An arginine projects from a helix of the target, an MSMEG_0570 family nitrogen starvation response protein from Cytophagales, with a histidine and further arginines close by. The binder is a 124-residue nanobody whose variable loops are CDR1, CDR2 and CDR3. All structures and effects on binding described here come from computer prediction, not laboratory measurement.

Target sequence: MPETYVHIQWPDGRDETIYSPSSVIRTYFEPGTELNLPDFEQRCATALQHASRRVRETYGYECTAAMAEKHRMAAAIQAIRRTHPGPDESTVRILTIH

Starting nanobody: QVQLQESGGGLVQAGDSLRLSCAASGRTSEIIGSGWFRQAPGKEREFVAGIGKFVKRTHYADFVKGRFTISRDNVKNTVYLQMNSLKPEDTAVYYCAAETFLSDGGTRERYNYWGQGTQVTVSS

Co-folded model of the target and the binder:
Amino acid sequence: MPETYVHIQWPDGRDETIYSPSSVIRTYFEPGTELNLPDFEQRCATALQHASRRVRETYGYECTAAMAEKHRMAAAIQAIRRTHPGPDESTVRILTIH
Amino acid sequence: QVQLQESGGGLVQAGDSLRLSCAASGRTSEIIGSGWFRQAPGKEREFVAGIGKFVKRTHYADFVKGRFTISRDNVKNTVYLQMNSLKPEDTAVYYCAAETFLSDGGTRERYNYWGQGTQVTVSS
């Protein structure tokens, strides 16, 4: 199951990489798109939960890395909401997926 | 659980257009994709069109040949099939289907939930 990395830009301009243990995350994001924060939040959480499920179905064990990444991204989104003006209208840009 | 309800079927003349709707209810947040299938009397159910929920990439069966368009409205949790230039051979029961990442029973089948179907009849 190919590991996948999604490179994004936060509304404050910082770059970040999301790790996924499964390529299923490609069904949630497309390079060159911009998503508002709530849409990004939903896609990100769902994608990492789906990736964790795929590891369990394929290998028979719980993928804690995907769930840890889900929590890490949730915290990053909360930090943007606390510090960025108009956070729910601000956008996350999907740069590349590898 | 996800429930799907098709509507918009009916009797039309060849060359007419018809729009089918598929309203989803229940745990719709688990949906990752949707599709339309059809089954004519005496034939096996066949794929018509599919669309993703998040990346709205579309796929069509070869027989569609640009006549049908699938779309979705994520606010209304509704998927549409716009059918143009209808032919008598399009006569069938049309089924809406949904794909989720949390399949009941642990199956790997792509479409986990199905509607009851809506009849489309195209007379010459």

Residues are numbered sequentially along each chain, not by an antibody scheme. Each step makes replacements in the incumbent, the best design so far. The first incumbent is the starting nanobody, which has no reliable modelled position on the target.

## Step 1: Position 103

For p.Ser103Tyr in CDR3, the prediction is that binding stays about level. A large aromatic ring offers more surface than serine, but neither form settles on the target, so there are no contacts to compare. The incumbent stays.

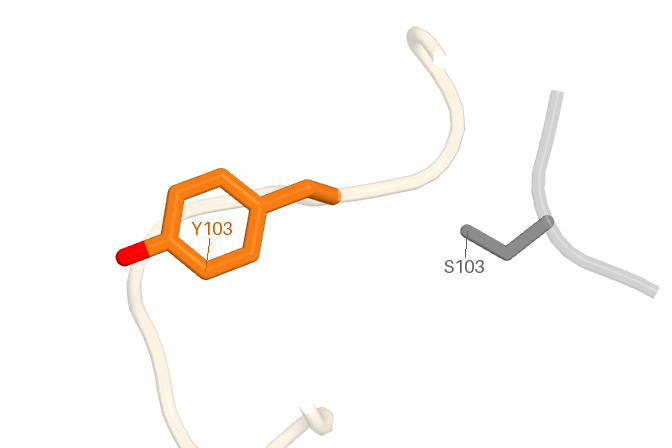
Close-up of p.Ser103Tyr with the old binder laid onto the new pose, old side chain gray and new orange; target residues, blue in these close-ups, are too distant to appear. Each close-up shows one of several predicted models, with close polar atoms joined by dashes; only those that persist from model to model count as bonds in the text.

## Step 2: Positions 53, 55 and 108

The form with p.Lys53Leu and p.Val55Trp in CDR2 and p.Arg108Gln in CDR3 is predicted to perform worse against the target than the incumbent. It sheds two positive charges and gains hydrophobic bulk, yet its placement remains uncertain, leaving the decline unexplained.

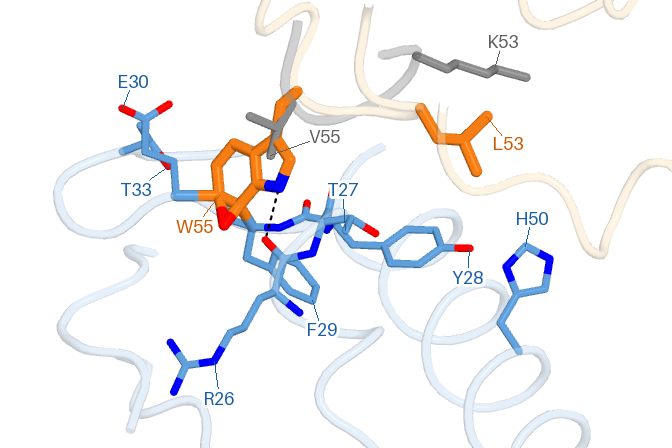
Replacements p.Val55Trp and p.Lys53Leu, with target Arg26 to Glu30, Thr33 and His50.

## Step 3: Positions 55, 101 and 108

If p.Val55Met, p.Phe101Gln and p.Arg108Lys go in, the incumbent is expected to remain the better binder. CDR2 gains a flexible side chain, while CDR3 loses an aromatic ring and keeps its charge. No dependable contacts show which change matters.

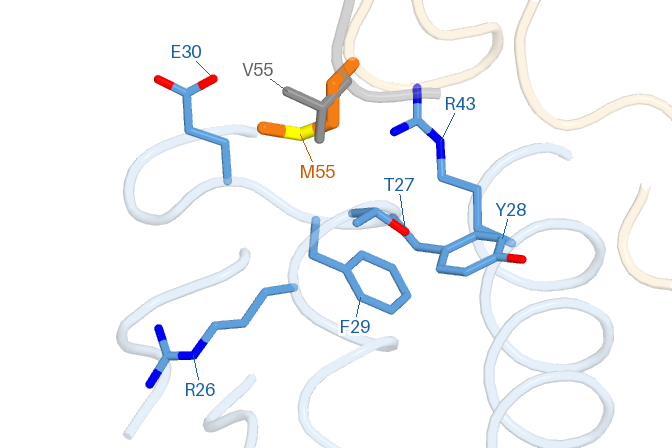
Replacement p.Val55Met, with target Arg26 to Glu30 and Arg43.

## Step 4: Positions 55, 106 and 108

Carrying p.Val55Tyr, p.Gly106Glu and p.Arg108Lys, the nanobody is probably a weaker binder than the incumbent, by prediction. Replacing glycine restricts the CDR3 backbone, but again no trustworthy complex forms. Larger residues at binder position 55 have so far always come with a replacement at 108, so their effect cannot be separated.

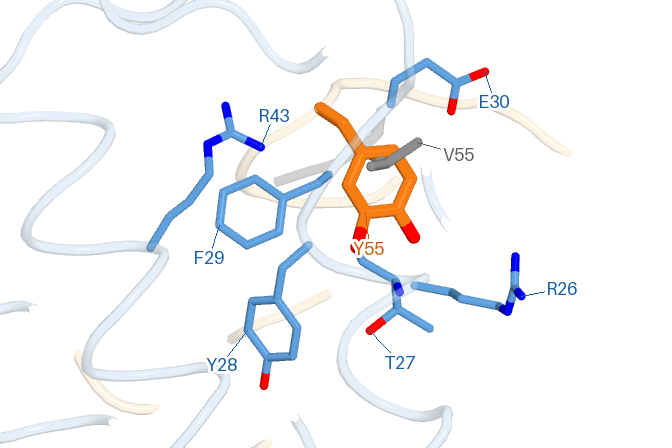
Replacement p.Val55Tyr, with target Arg26 to Glu30 and Arg43.

## Step 5: Position 54

According to the model, p.Phe54Leu in CDR2 probably impairs recognition of the target. Leucine is still hydrophobic but lacks the flat ring. As the only replacement, it suggests that phenylalanine is useful here, although neither form is placed well enough to show why.

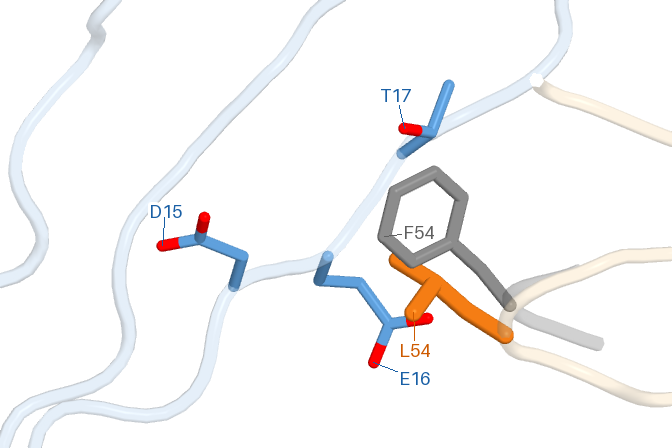
Replacement p.Phe54Leu, the old binder laid onto the new pose, with target Asp15, Glu16 and Thr17.

## Step 6: Positions 55, 57 and 102

The reading on p.Val55Ala, p.Arg57Trp and p.Leu102Val is a probable loss in predicted affinity. Two hydrophobic side chains shrink and a CDR2 charge gives way to a bulky ring, with no reliable interface to explain the result. The starting nanobody is still the incumbent.

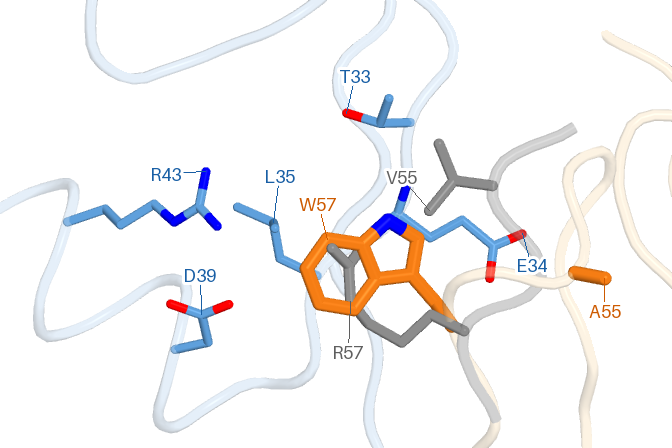
Replacements p.Val55Ala and p.Arg57Trp, the old binder laid onto the new pose, with target Thr33, Glu34, Leu35, Asp39 and Arg43.

## Step 7: Positions 101, 102 and 103

For p.Phe101Pro, p.Leu102Tyr and p.Ser103Tyr together, predicted binding goes up. A defined pose now appears, with CDR3 lying along a target helix. Binder Pro101 rests against target Thr46, Gln49 and His50, Tyr102 against target Gln49, and Tyr103 against target Arg56 and Glu57.

Proline may stiffen the loop, while tyrosine rings can cover the long stems of polar side chains. Since p.Ser103Tyr alone made little difference, the gain seems to need at least one of its companions. All three are carried forward.

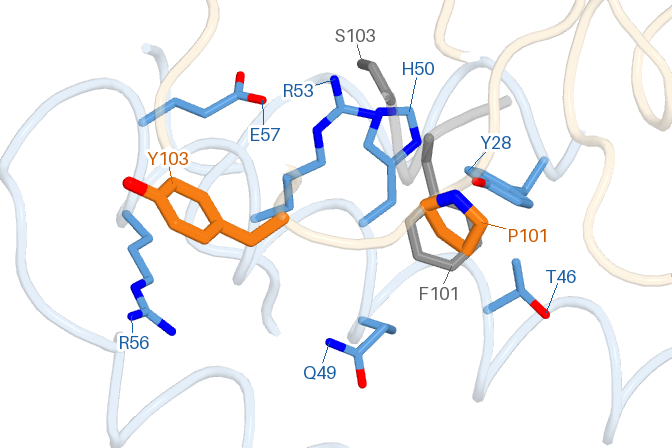
Replacements p.Phe101Pro and p.Ser103Tyr, with target Tyr28, Thr46, Gln49, His50, Arg53, Arg56 and Glu57.

## Step 8: Positions 32, 100 and 102

The form with p.Ile32Met, p.Thr100Trp and p.Tyr102Asn performs far worse than the incumbent in the prediction. Previously, Ile32 in CDR1 lay against target Tyr28 and His50, the backbone of binder Thr100 hydrogen-bonded to target Arg53, and Tyr102 covered target Gln49. Now no reliable pose remains. Crowding by tryptophan or loss of the tyrosine ring could be responsible, as could the methionine.

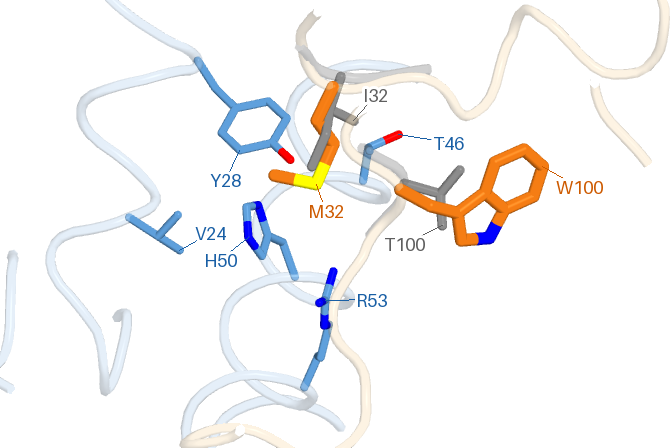
Replacements p.Ile32Met and p.Thr100Trp, the variant laid onto the earlier pose, with target Val24, Tyr28, Thr46, His50 and Arg53.

## Step 9: Positions 100, 101 and 105

With p.Thr100Asp, p.Pro101Phe and p.Gly105Lys installed, the incumbent is expected to stay the better binder. The pose becomes uncertain, and with it both the backbone bond to target Arg53 and the proline's fit against the helix. Binder Gly105 had no steady contact to lose. The result is consistent with a role for proline but does not isolate it.

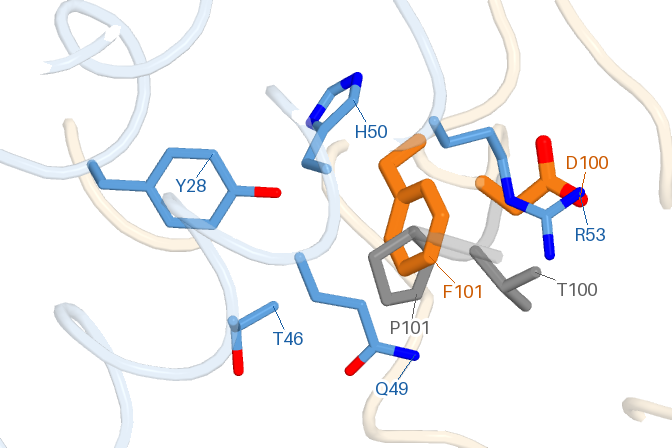
Replacements p.Pro101Phe and p.Thr100Asp, with target Tyr28, Thr46, Gln49, His50 and Arg53.

## Step 10: Position 32

Carrying p.Ile32Val, the nanobody is predicted to be a far stronger binder than the incumbent. Isoleucine touched target Tyr28 and His50, whereas valine, one carbon smaller, touches only Tyr28 in this model. Meanwhile, binder Glu99 comes to lie against His50 and forms a salt bridge with target Arg54. Binder Arg110 also approaches Arg54, despite their like charges.

The smaller side chain plausibly lets CDR3 seat more closely, so that the benefit appears away from the replacement itself. This design becomes the incumbent.

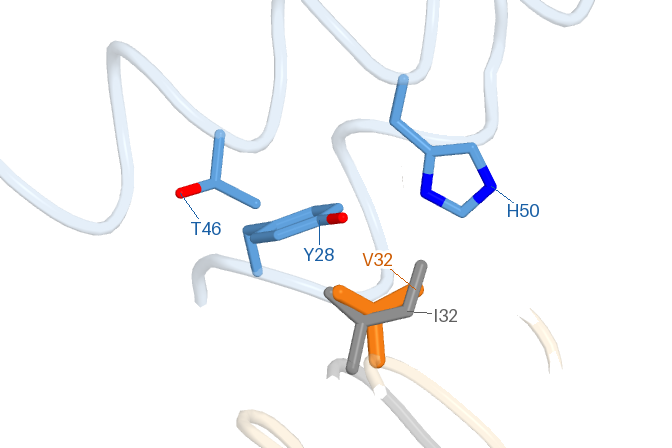
Replacement p.Ile32Val, with target Tyr28, Thr46 and His50.

## Step 11: Positions 33, 105 and 112

According to the model, the combination of p.Gly33Ala, p.Gly105Pro and p.Asn112Asp probably enhances recognition of the target. At binder position 112, a hydrogen bond to target Arg53 becomes a salt bridge, as aspartate adds a complementary charge with little change in shape. Positions 33 and 105 make no steady target contact before or after, though replacing glycines may stiffen their loops. Credit cannot be divided, and all three are kept.

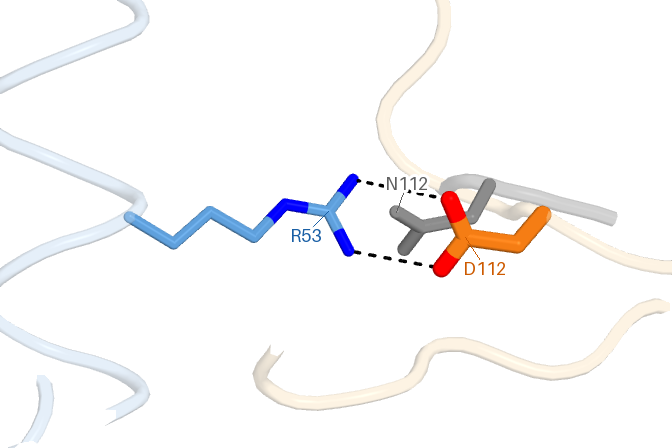
Replacement p.Asn112Asp, with target Arg53.

## Step 12: Position 110

The reading on p.Arg110Asp is a large loss in predicted affinity. Binder Arg110 lay against target Arg54 and hydrogen-bonded through its backbone to target Arg53. An acid might seem a better neighbor for both, yet the variant has no dependable pose. The long arginine side chain may supply packing or loop support that outweighs the charge repulsion.

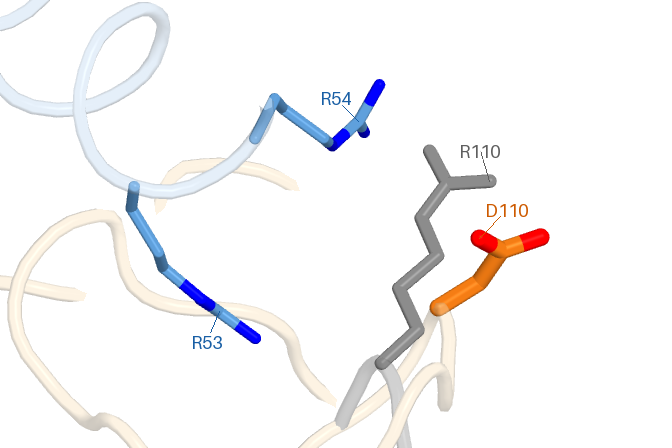
Replacement p.Arg110Asp, with target Arg53 and Arg54.

## Step 13: Positions 99, 103 and 110

For p.Glu99Gln, p.Tyr103Ala and p.Arg110Met, predicted binding falls sharply. Together they remove the charge paired with target Arg54, the ring spanning target Arg53, Arg56 and Glu57, and the arginine resting on Arg54. The nanobody can no longer be placed reliably, and any of the three may contribute.

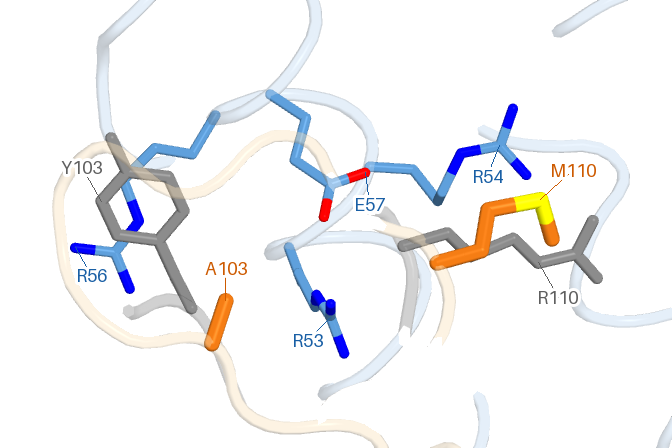
Replacements p.Tyr103Ala and p.Arg110Met, with target Arg53, Arg54, Arg56 and Glu57.

## Step 14: Position 103

Against the target, the p.Tyr103Gln form is predicted to perform far worse than the incumbent. Glutamine still touches target Arg53 and Arg56 and even adds a hydrogen bond to Arg56, but it loses target Glu57. A broad, rigid ring apparently suits these long charged side chains better than one exposed hydrogen bond does. Tyrosine, which made little difference in step 1, matters greatly in this later setting.

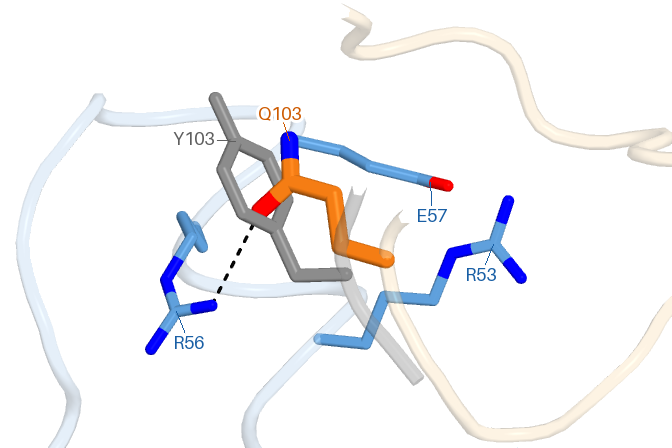
Replacement p.Tyr103Gln, with target Arg53, Arg56 and Glu57.

## Step 15: Positions 99, 109 and 110

If p.Glu99Gln, p.Glu109Trp and p.Arg110Glu go in, the incumbent is expected to be much the better binder. Position 99 loses its hydrogen bond to target His50 and its salt bridge to target Arg54, and only grazes them. Positions 109 and 110 both lose their backbone bonds to target Arg53: the tryptophan makes no steady contact, and the new glutamate merely brushes Arg53 and Arg54. The loss of backbone bonds suggests that the loop has shifted.

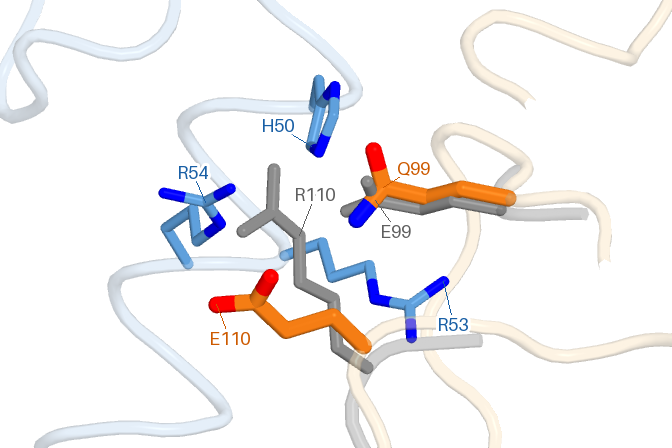
Replacements p.Arg110Glu and p.Glu99Gln, with target His50, Arg53 and Arg54.

## Step 16: Positions 99, 103 and 110

Carrying p.Glu99Lys, p.Tyr103Gln and p.Arg110Asp, the nanobody is a far weaker binder in the model. No defined pose survives. Lysine would put a positive charge where glutamate paired with target Arg54, but the other two replacements were each very damaging alone, so its own cost is unknown.

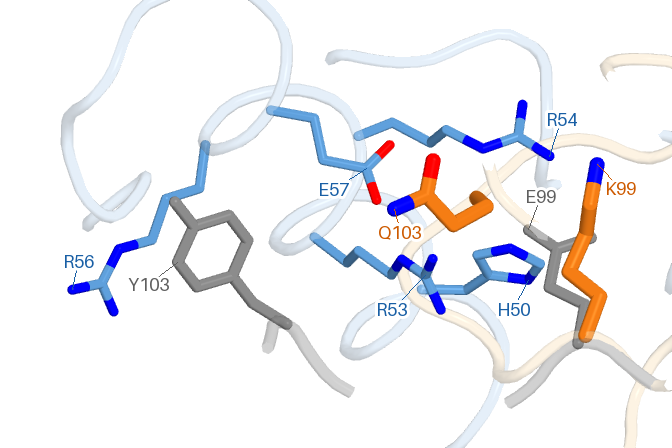
Replacements p.Tyr103Gln and p.Glu99Lys, the variant laid onto the earlier pose, with target His50, Arg53, Arg54, Arg56 and Glu57.

## Step 17: Positions 57, 101 and 102

According to the model, the set p.Arg57Tyr, p.Pro101Glu and p.Tyr102His probably impairs recognition severely. Binder Arg57 had only skimmed target Arg26. By contrast, binder Pro101 fitted against target Thr46, Gln49 and His50, and Tyr102 covered Gln49 while its backbone bonded to target Arg53. The CDR3 replacements are thus the likelier, though unproven, reason that the pose dissolves.

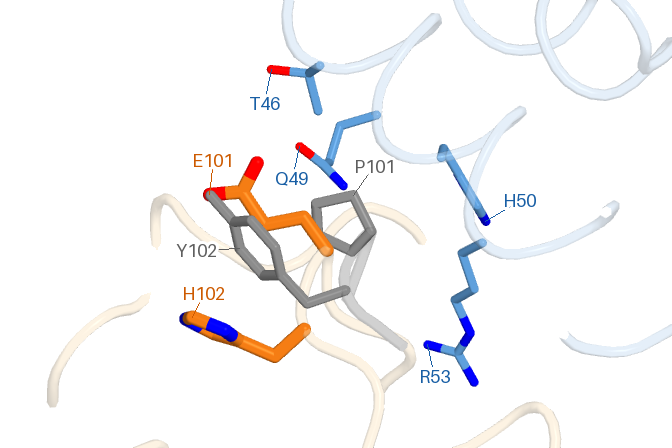
Replacements p.Pro101Glu and p.Tyr102His, the variant laid onto the earlier pose, with target Thr46, Gln49, His50 and Arg53.

## What the target asks of a binder

The best design is that of step 11, combining p.Ile32Val, p.Gly33Ala, p.Phe101Pro, p.Leu102Tyr, p.Ser103Tyr, p.Gly105Pro and p.Asn112Asp. It is predicted to bind far better than the starting nanobody, with moderate confidence in its interface.

Final nanobody: QVQLQESGGGLVQAGDSLRLSCAASGRTSEIVASGWFRQAPGKEREFVAGIGKFVKRTHYADFVKGRFTISRDNVKNTVYLQMNSLKPEDTAVYYCAAETPYYDPGTRERYDYWGQGTQVTVSS

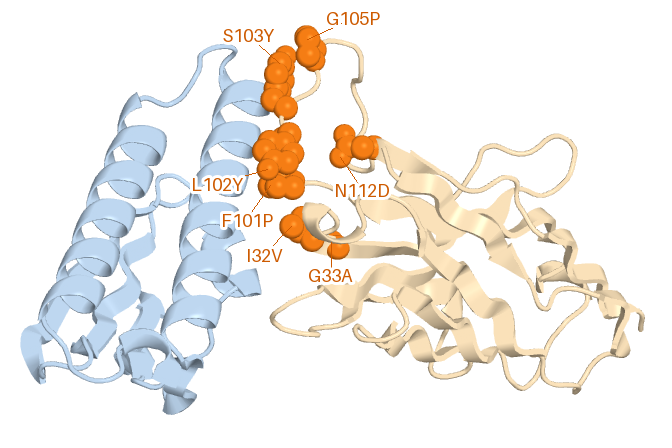
The final complex, with the target pale blue, the binder pale orange and side chains that differ from the start as orange spheres.

The predictions favor a CDR3 that wraps target Arg53, offering backbone hydrogen bonds from binder positions 100, 102, 109 and 110 and an acidic side chain at 112. Binder Glu99 supplies a second acid, meeting target His50 and Arg54. Along the same helix, the favored design has a compact proline at 101 and tyrosines at 102 and 103, with the evidence clearest for the ring at 103.

Beside target Tyr28 and His50, valine is preferred to isoleucine at binder position 32. CDR2 completes the interface: binder Phe54 lies against target Tyr28, Gln42 and Arg43, while Val55 contacts target Thr27 to Glu30 and makes a backbone-to-backbone hydrogen bond with Thr27.

The predictions discourage trading the rings at binder positions 54 and 103 for smaller side chains, or putting an acid at 110 merely because the target is positive there. Every variant that replaced binder Glu99, Thr100 or Pro101 also fared worse, although always alongside other replacements. On this arginine-rich surface, complementary charge appears useful only while the loop keeps its shape and packing.